Side-chain replacements in a minibinder against a CIA30 family protein

The target was a CIA30 family protein from the FCB group.

Target sequence: MVRFLFTTCLTLATVDATEPIALIDGRSPQPWRIVNDGVMGGQSQSRLSLREDYYQFKGYLSLANNGGFASVRSQTPIADLSGYKGVVLRVRGDGRSYKLRFRAGRRMDGVAHEARFDTRPETWVEIEILFDTFRPVWRGRLVGGAGPLDASRLRQIGLMVADGQEGPFALDLAWVRAYR

Starting binder sequence: NDEEYVREFNKYYNLFFRAYKNSEDDDFEEENLMQKYAEKMAKIVKESKSKEYYEILYAIFKAFFI

Structure prediction before any mutation:
């Protein structure tokens, strides 16, 4: 009678804190909310569609009725990103400028943090944005003295177009990843 | 009818701030309700052409949506 011992060393794969964390991934659908200037009487329209492996944020920016913005906001909780330096976005735009926005803390009427990025028509690019470069916005105005974005308390990530250019817009987003 | 738009605007104004006061935790449902009520108020402002209520709506927009 032959006994054999299999010592299975199950190395539990620890989450590597240096690995990128996906905040948005076009291969993994997540809930979104469209927030356009209709909340103040504007006429901009937008849609977020899922393609095979990217999101498509597209619509029409209208300046009518003192409007001029369209946005989408994730409804997925964000992990604690303390120790991360920023994000990388993989996008294909239309040459317009867009904003990446974070809401931090519990209050919806608190300071938001935003970073503007430019796109090139029909060209996939990877854009690095450091957390330290986000600017605080409160009640639609850039504010000084609000302090840096607190990456440990992020609540919501979003995309916005508000570049003052009336007309169609389109932004394809493959992913947003936090990095060290 | 001025009384009608005042009543309807005040209805959605109160519902908006009730949803805000009920907003706790990482549940996004209160934000969804707030947006719905803001859009209702925006429709009333458009139909009534009230400058006073537009200024209230614009303040809400600035505080909560941008």
């Amino acid at each position: 009678m032959v006994r054999f011992l299999f010592t299975t060393c199950l190395t539990l794969a620890t989450v590597d804190a240096t690995e990128p964390i996906a905040l948005i991934d076009g291969r993994s659908p997540q809930p979104w909310r469209i927030v356009n200037d209709g909340v103040m009487g504007g006429q901009s329209q937008s849609r977020l569609s899922l393609r095979e492996d990217y999101y498509q944020f597209k619509g029409y920016l209208s300046l009518a009725n003192n409007g001029g913005f369209a946005s989408v906001r994730s409804q997925t909780p964000i992990a604690d990103l303390s120790g991360y330096k920023g994000v990388v976005l993989r996008v294909r735009g239309d040459g317009r400028s867009y904003k990446l926005r974070f809401r931090a803390g519990r209050r919806m009427d608190g300071v938001a943090h935003e970073a503007r990025f430019d796109t090139r028509p029909e060209t996939w690019v990877e854009i690095e944005i450091l957390f330290d470069t986000f600017r605080p916005v409160w009640r639609g105005r850039l504010v000084g003295g609000a302090g840096p974005l607190d990456a440990s308390r992020l609540r919501q990530i979003g995309l916005m177009v508000a570049d003052g250019q009336e007309g169609p817009f389109a932004l394809d987003l493959a992913w947003v990843r936090a990095y060290r | 009818n001025d009384e009608e738009y005042v009543r309807e605007f005040n209805k959605y104004y109160n519902l908006f701030f009730r949803a805000y006061k009920n907003s706790e935790d990482d549940d996004f449902e209160e934000e969804n309700l707030m947006q719905k009520y803001a859009e209702k108020m925006a429709k009333i402002v458009k139909e009534s052409k009230s400058k006073e209520y537009y200024e209230i709506l614009y303040a809400i927009f600035k505080a909560f949506f941008i």

Every structure here was modeled, and every verdict on binding is a prediction drawn from the modeled interface, not a measurement.

The first step made two replacements in the binder, p.Lys46Glu in helix 2 and p.Ala63Arg in helix 3. Lys46 had no steady partner, and Ala63 only grazed the target's Met108, Asp109 and Arg139. The pair was predicted to be advantageous and became the baseline. Arg63 formed a salt bridge with Asp109, which probably outweighed its closeness to the like-charged Arg139. Glu46 remained unengaged.

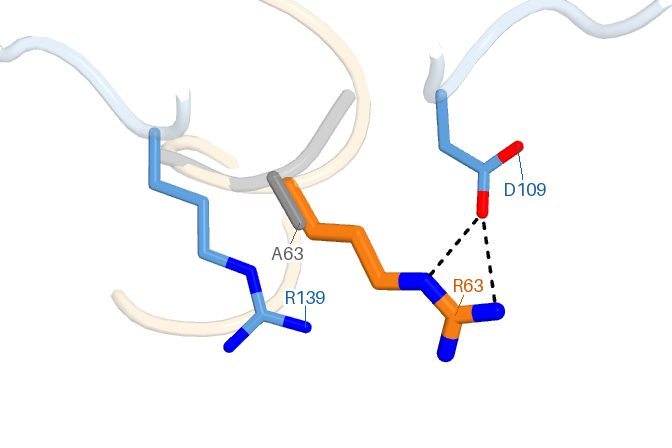
p.Ala63Arg beside target Asp109 and Arg139, with the old side chain in gray, the new one in orange and target residues in blue. Here and below, any dashes link polar atoms that lie close in one sampled model; the text counts only contacts that most of the models share.

Next came p.Asp26Asn in a loop, with p.Gln35Thr and p.Glu39Asp in helix 2. Asp26 brushed the target's Arg155, Gln35 lay on its Arg33 and Val35 while hydrogen bonding to Arg33 and the Ile34 backbone, and Glu39 rested on its Val39. The set was predicted to be damaging and was dropped. All three new residues made only glancing contact, Thr35 and Asp39 perhaps being too short.

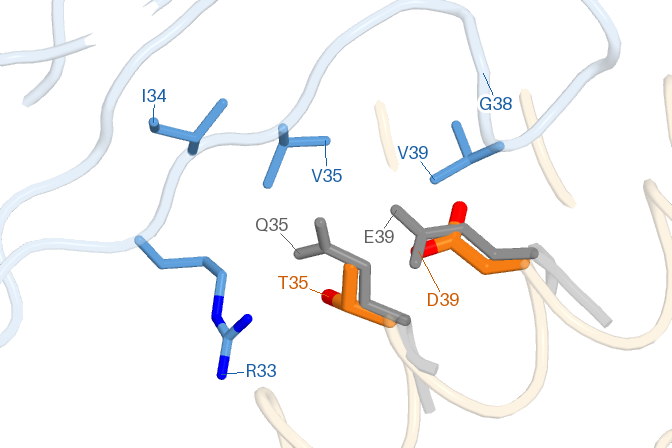
p.Gln35Thr and p.Glu39Asp with target Arg33, Ile34, Val35, Gly38 and Val39.

The third step paired p.Glu31Leu in helix 2 with p.Phe61Leu in helix 3. Glu31 formed salt bridges with the target's Arg33 and Arg155 and touched its Met108, while Phe61 covered its Val39, Met40 and Phe69. The prediction was severely damaging, and the baseline stood. No reliable pose emerged. Removing an acid from between arginines was a plausible cause, though the two effects could not be separated.

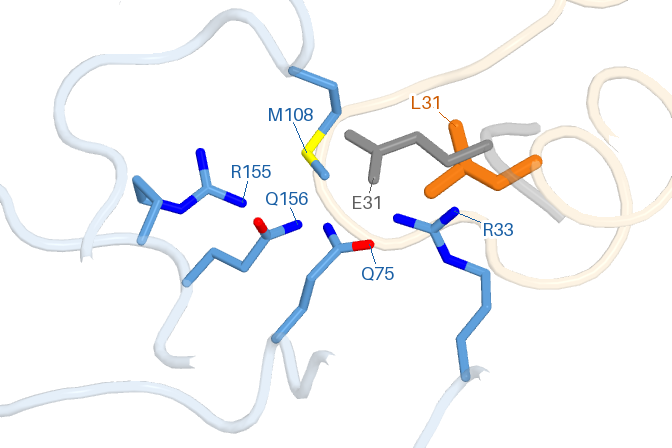
p.Glu31Leu among target Arg33, Met108 and Arg155.

In step four, p.Phe28Met in helix 2 accompanied p.Tyr54Val in helix 3. Phe28 lay against the target's Gln75 and Thr76, and Tyr54 touched its Met40 and hydrogen bonded to its Asn66. This pair was set aside, predicted to be strongly damaging. Met28 contacted Arg33 and Gln75, and Val54 had no steady partner. Losing the broad face of either ring may have been costly.

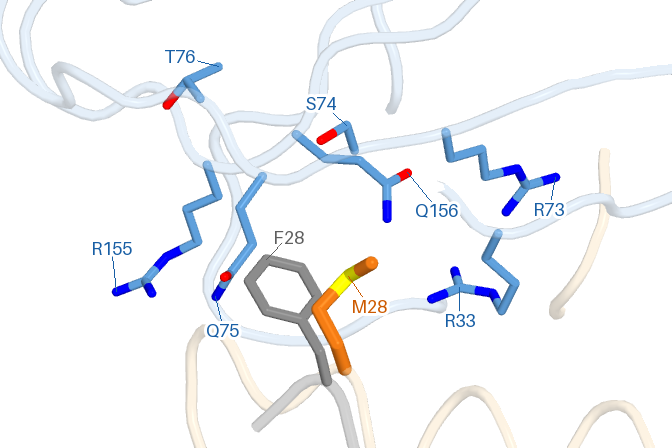
p.Phe28Met near target Arg33, Gln75 and Thr76.

Step five combined p.Tyr20Ala in helix 1, p.Gln35Ala and the C-terminal p.Ile66Leu. Tyr20 packed and hydrogen bonded against the target's Arg107 and Asp109, and Gln35 held the target strand from Arg33 to Val35. Ile66 touched the target's Phe69, Gly140 and Met160, its backbone bonded to Arg101. Predicted to be damaging, the combination went no further. Leu66 kept most of those contacts, so the likelier cost lay with the alanines, which gave up the hydrogen bonds and nearly all the packing.

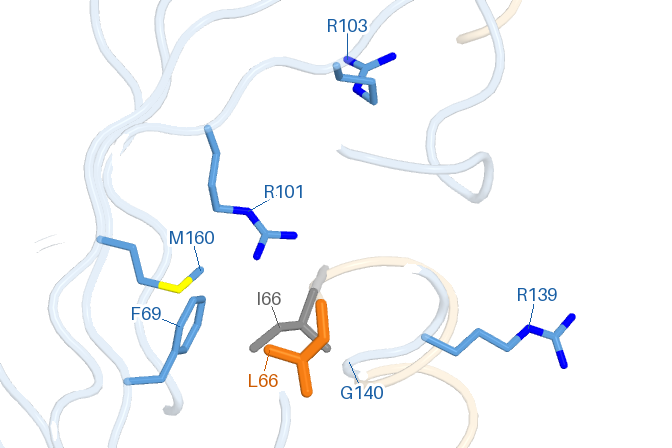
p.Ile66Leu with target Phe69, Arg101, Gly140 and Met160.

The sixth step tried p.Glu39Lys and p.Ala42Val in helix 2. Glu39 sat on the target's Val39, and Ala42 skimmed its Gly38, Val39 and Gly41. The result was predicted to be damaging, leaving the baseline in place. Lys39 packed against Gly38 and Val39, and Val42 against Met40 and Gly41, which did not explain the decline. The loosening of binder Tyr20 from target Arg107 may have contributed.

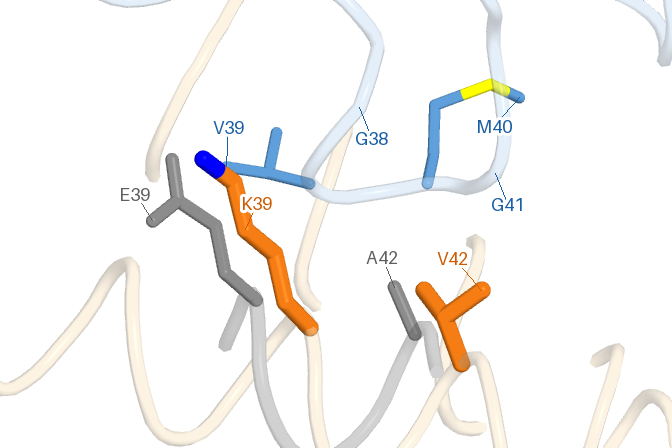
p.Ala42Val and p.Glu39Lys along target Gly38, Val39, Met40 and Gly41.

Step seven introduced p.Phe64Val, late in helix 3, and p.Ile66Gln. Phe64 leaned on the target's Asp109, and Ile66 on its Phe69, Gly140 and Met160. These replacements were predicted to be heavily damaging and were discarded. The binder could not be placed with confidence, suggesting that this end needed nonpolar bulk at one or both positions.

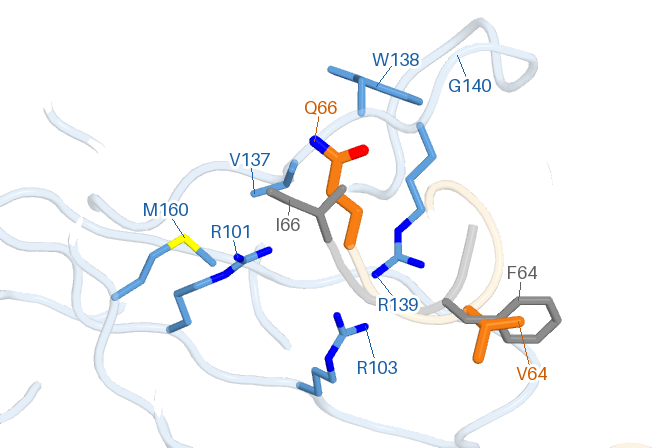
p.Ile66Gln and p.Phe64Val near target Arg101, Arg103, Gly140 and Met160.

In step eight, p.Phe28His was joined by p.Phe65Met in helix 3. Phe28 rested on the target's Gln75 and Thr76, while Phe65 contacted its Val39 and Met108 and made a backbone hydrogen bond to its Arg73. A severely damaging effect was predicted, so the baseline stayed. The model gave no dependable pose, possibly because polar histidine or flexible methionine was a poor substitute for a phenyl ring.

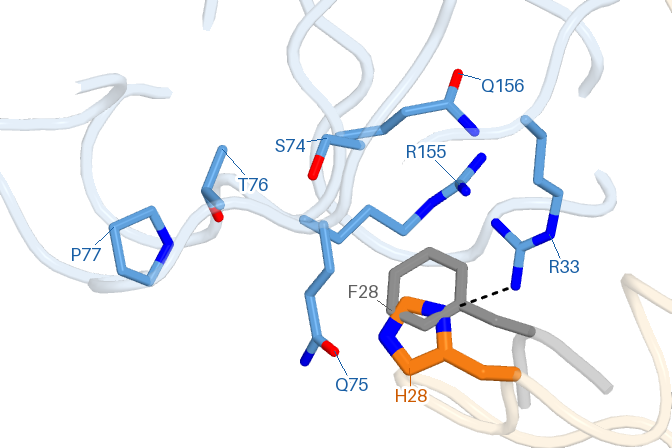
p.Phe28His near target Gln75, Thr76 and Pro77.

The ninth step brought p.Glu39Ile and p.Phe61Val. Both old residues touched the target's Val39, and Phe61 also reached its Met40 and Phe69. Together they were predicted to be strongly advantageous and became the baseline. Ile39 packed on the target's Val39, and Val61 on Val39 and Met40. Elsewhere, binder Ser23 gained a hydrogen bond to target Arg107, and Phe28 gained target Arg155 and Gln156. Trading a charge for a nonpolar side chain probably suited the hydrophobic patch. Position 61 evidently did not need a ring here, which cast more suspicion on Leu31 in step three.

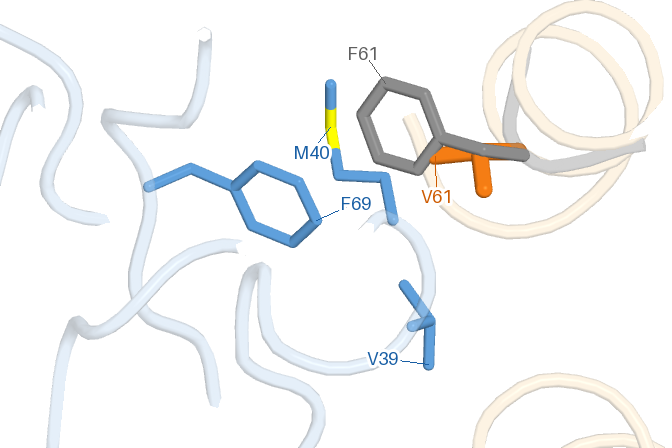
p.Phe61Val with target Val39, Met40 and Phe69.

Step ten made p.Asp25Gln, in the loop before helix 2, and p.Ile66Val. Asp25 touched the target's Arg106, and Ile66 its Phe69, Gly140 and Arg101. The pair, predicted to be damaging, was not kept. Gln25 still met Arg106, but Val66 lost Gly140, and binder Ser23 let go of target Arg107. One less acid beside these arginines, or a smaller terminal residue, could have been responsible.

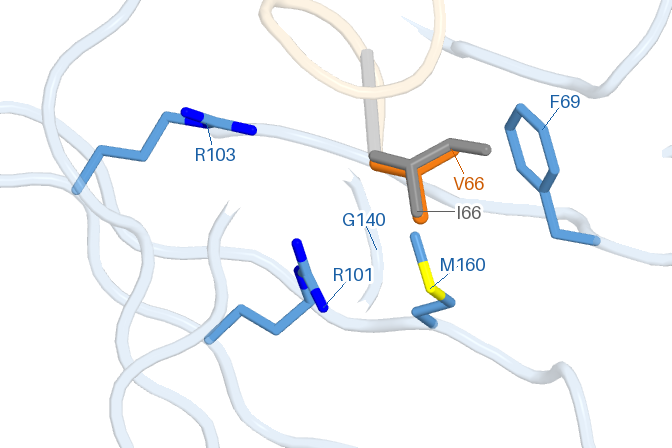
p.Ile66Val with target Phe69, Arg101 and Gly140.

Step eleven changed helix 2 with p.Gln35Arg, p.Ile39Val and p.Ala42Thr. Gln35 gripped the target strand from Arg33 to Val35, Ile39 lay on target Val39, and Ala42 on target Met40. The trio was predicted to be highly damaging and was rejected. Arg35 left the strand for target Val39, perhaps repelled by Arg33, and the binder's new valine scarcely reached the target. A hydrogen bond from Thr42 to the target's Val39 backbone apparently did not compensate.

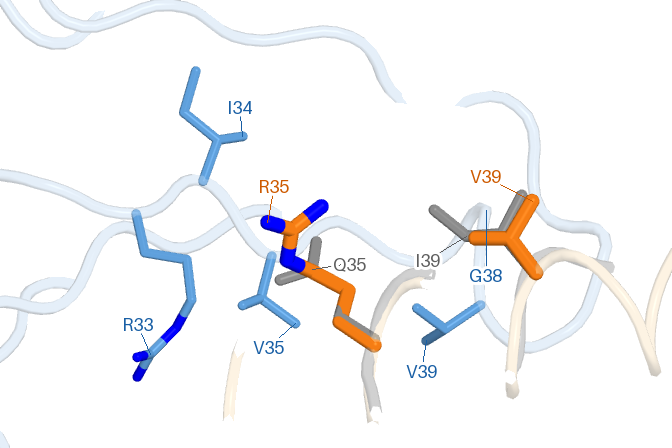
p.Gln35Arg and p.Ile39Val with target Arg33, Ile34, Val35 and Val39.

The twelfth step combined p.Glu46Asn with p.Tyr58Met and p.Lys62Tyr in helix 3. Glu46 had no steady contact, Tyr58 touched the target's Met40, and Lys62 its Arg139. The prediction was advantageous, and all three entered the baseline. Asn46 hydrogen bonded to the target's Gly41 backbone, Met58 and Tyr62 kept their predecessors' partners, and binder Asp25 gained a salt bridge with target Arg106. The new bonds may have helped, as may removing a positive charge beside Arg139.

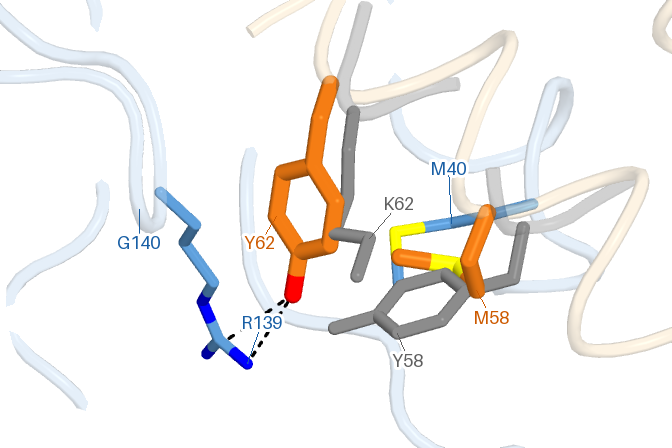
p.Lys62Tyr and p.Tyr58Met with target Met40, Arg139 and Gly140.

Step thirteen tested p.Glu31Asp and p.Tyr62Gln. Glu31 touched the target's Met108, formed a salt bridge with its Arg155 and hydrogen bonded to its Gln156, while Tyr62 lay on its Arg139. These were predicted to be damaging, and the baseline held. Asp31 paired with Arg33 instead of Arg155 and Gln156, and Gln62 stayed on Arg139. The reach of the glutamate or the face of the tyrosine may have been missed.

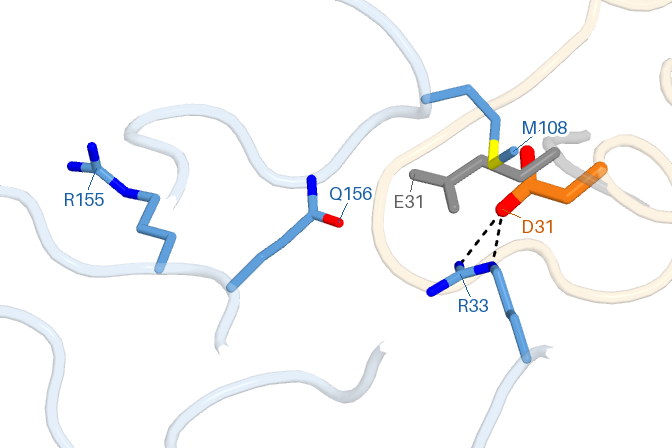
p.Glu31Asp among target Arg33, Met108, Arg155 and Gln156.

In step fourteen came p.Phe28Ser and p.Glu31Arg. Phe28 spread across the target's Gln75, Thr76, Pro77, Arg155 and Gln156, its backbone bonded to Arg33, and Glu31 met the target's Met108, Arg155 and Gln156. With a strongly damaging prediction, neither was carried forward. Ser28 only brushed Arg33, and Arg31 retained just Met108. Both the lost ring and a positive charge among arginines were plausible causes.

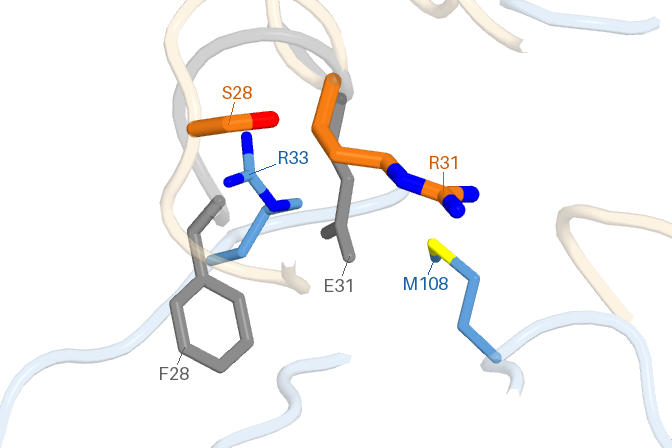
p.Phe28Ser and p.Glu31Arg with target Arg33 and Met108, the old binder superposed on the new pose.

Step fifteen joined p.Asp27Asn, in the loop before helix 2, with p.Phe64His. Asp27 grazed the target's Arg155, and Phe64 packed on its Met108 and Asp109, with a backbone hydrogen bond to its Arg103. The pair was predicted to be damaging and was left out. Asn27 had no steady contact and His64 kept only Asp109, suggesting that the more polar ring suited Met108 less well.

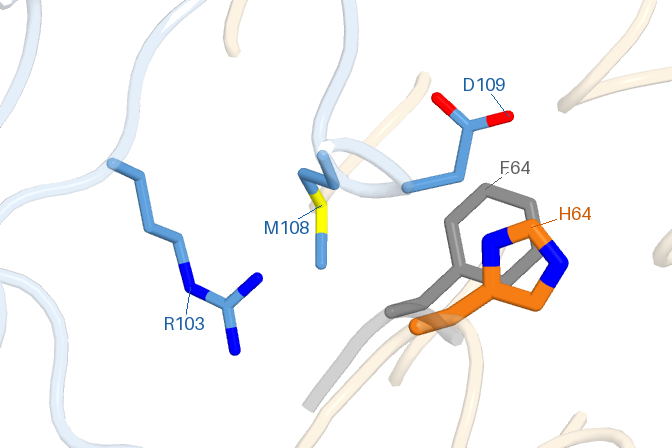
p.Phe64His with target Arg103, Met108 and Asp109.

The best design was the baseline from step twelve, which had a confidently modeled interface and was predicted to bind far better than the start. It carried p.Glu39Ile, p.Lys46Asn, p.Tyr58Met, p.Phe61Val, p.Lys62Tyr and p.Ala63Arg.

Final binder sequence: NDEEYVREFNKYYNLFFRAYKNSEDDDFEEENLMQKYAIKMAKIVNESKSKEYYEILMAIVYRFFI

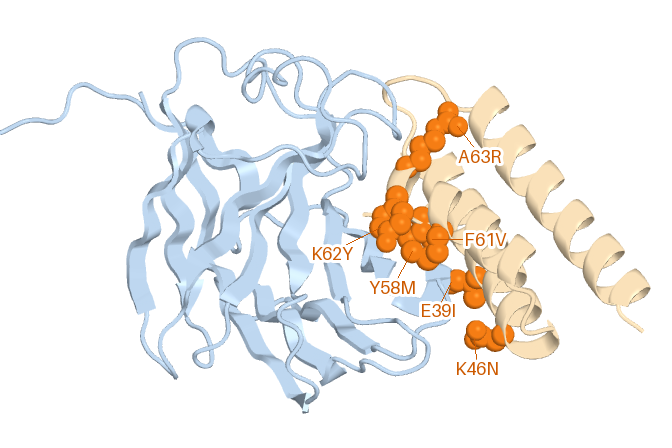
The final complex, with the target in pale blue, the binder in pale orange and side chains that differ from the start as orange spheres.

Since replacements always came in groups, the preference at any one position remained an inference. The predictions favored nonpolar cover for the target's Val39 and Met40, supplied by binder Ile39, Ala42, Leu57, Met58, Val61 and Phe65, along with phenyl rings at 28 and 64 and isoleucine at 66. Among polar contacts, they favored acids at binder positions 25 and 31 facing target Arg106 and Arg155, and Arg63 facing target Asp109. They also favored Tyr20 and Ser23 on the target's Arg107 loop, Gln35 and Asn46 bonding to its backbone, and Tyr62 on its Arg139. They argued against charge at binder position 39, arginine at 31 or 35, shortening 31, 35 or 39, and giving up the phenylalanines at 28, 64 and 65.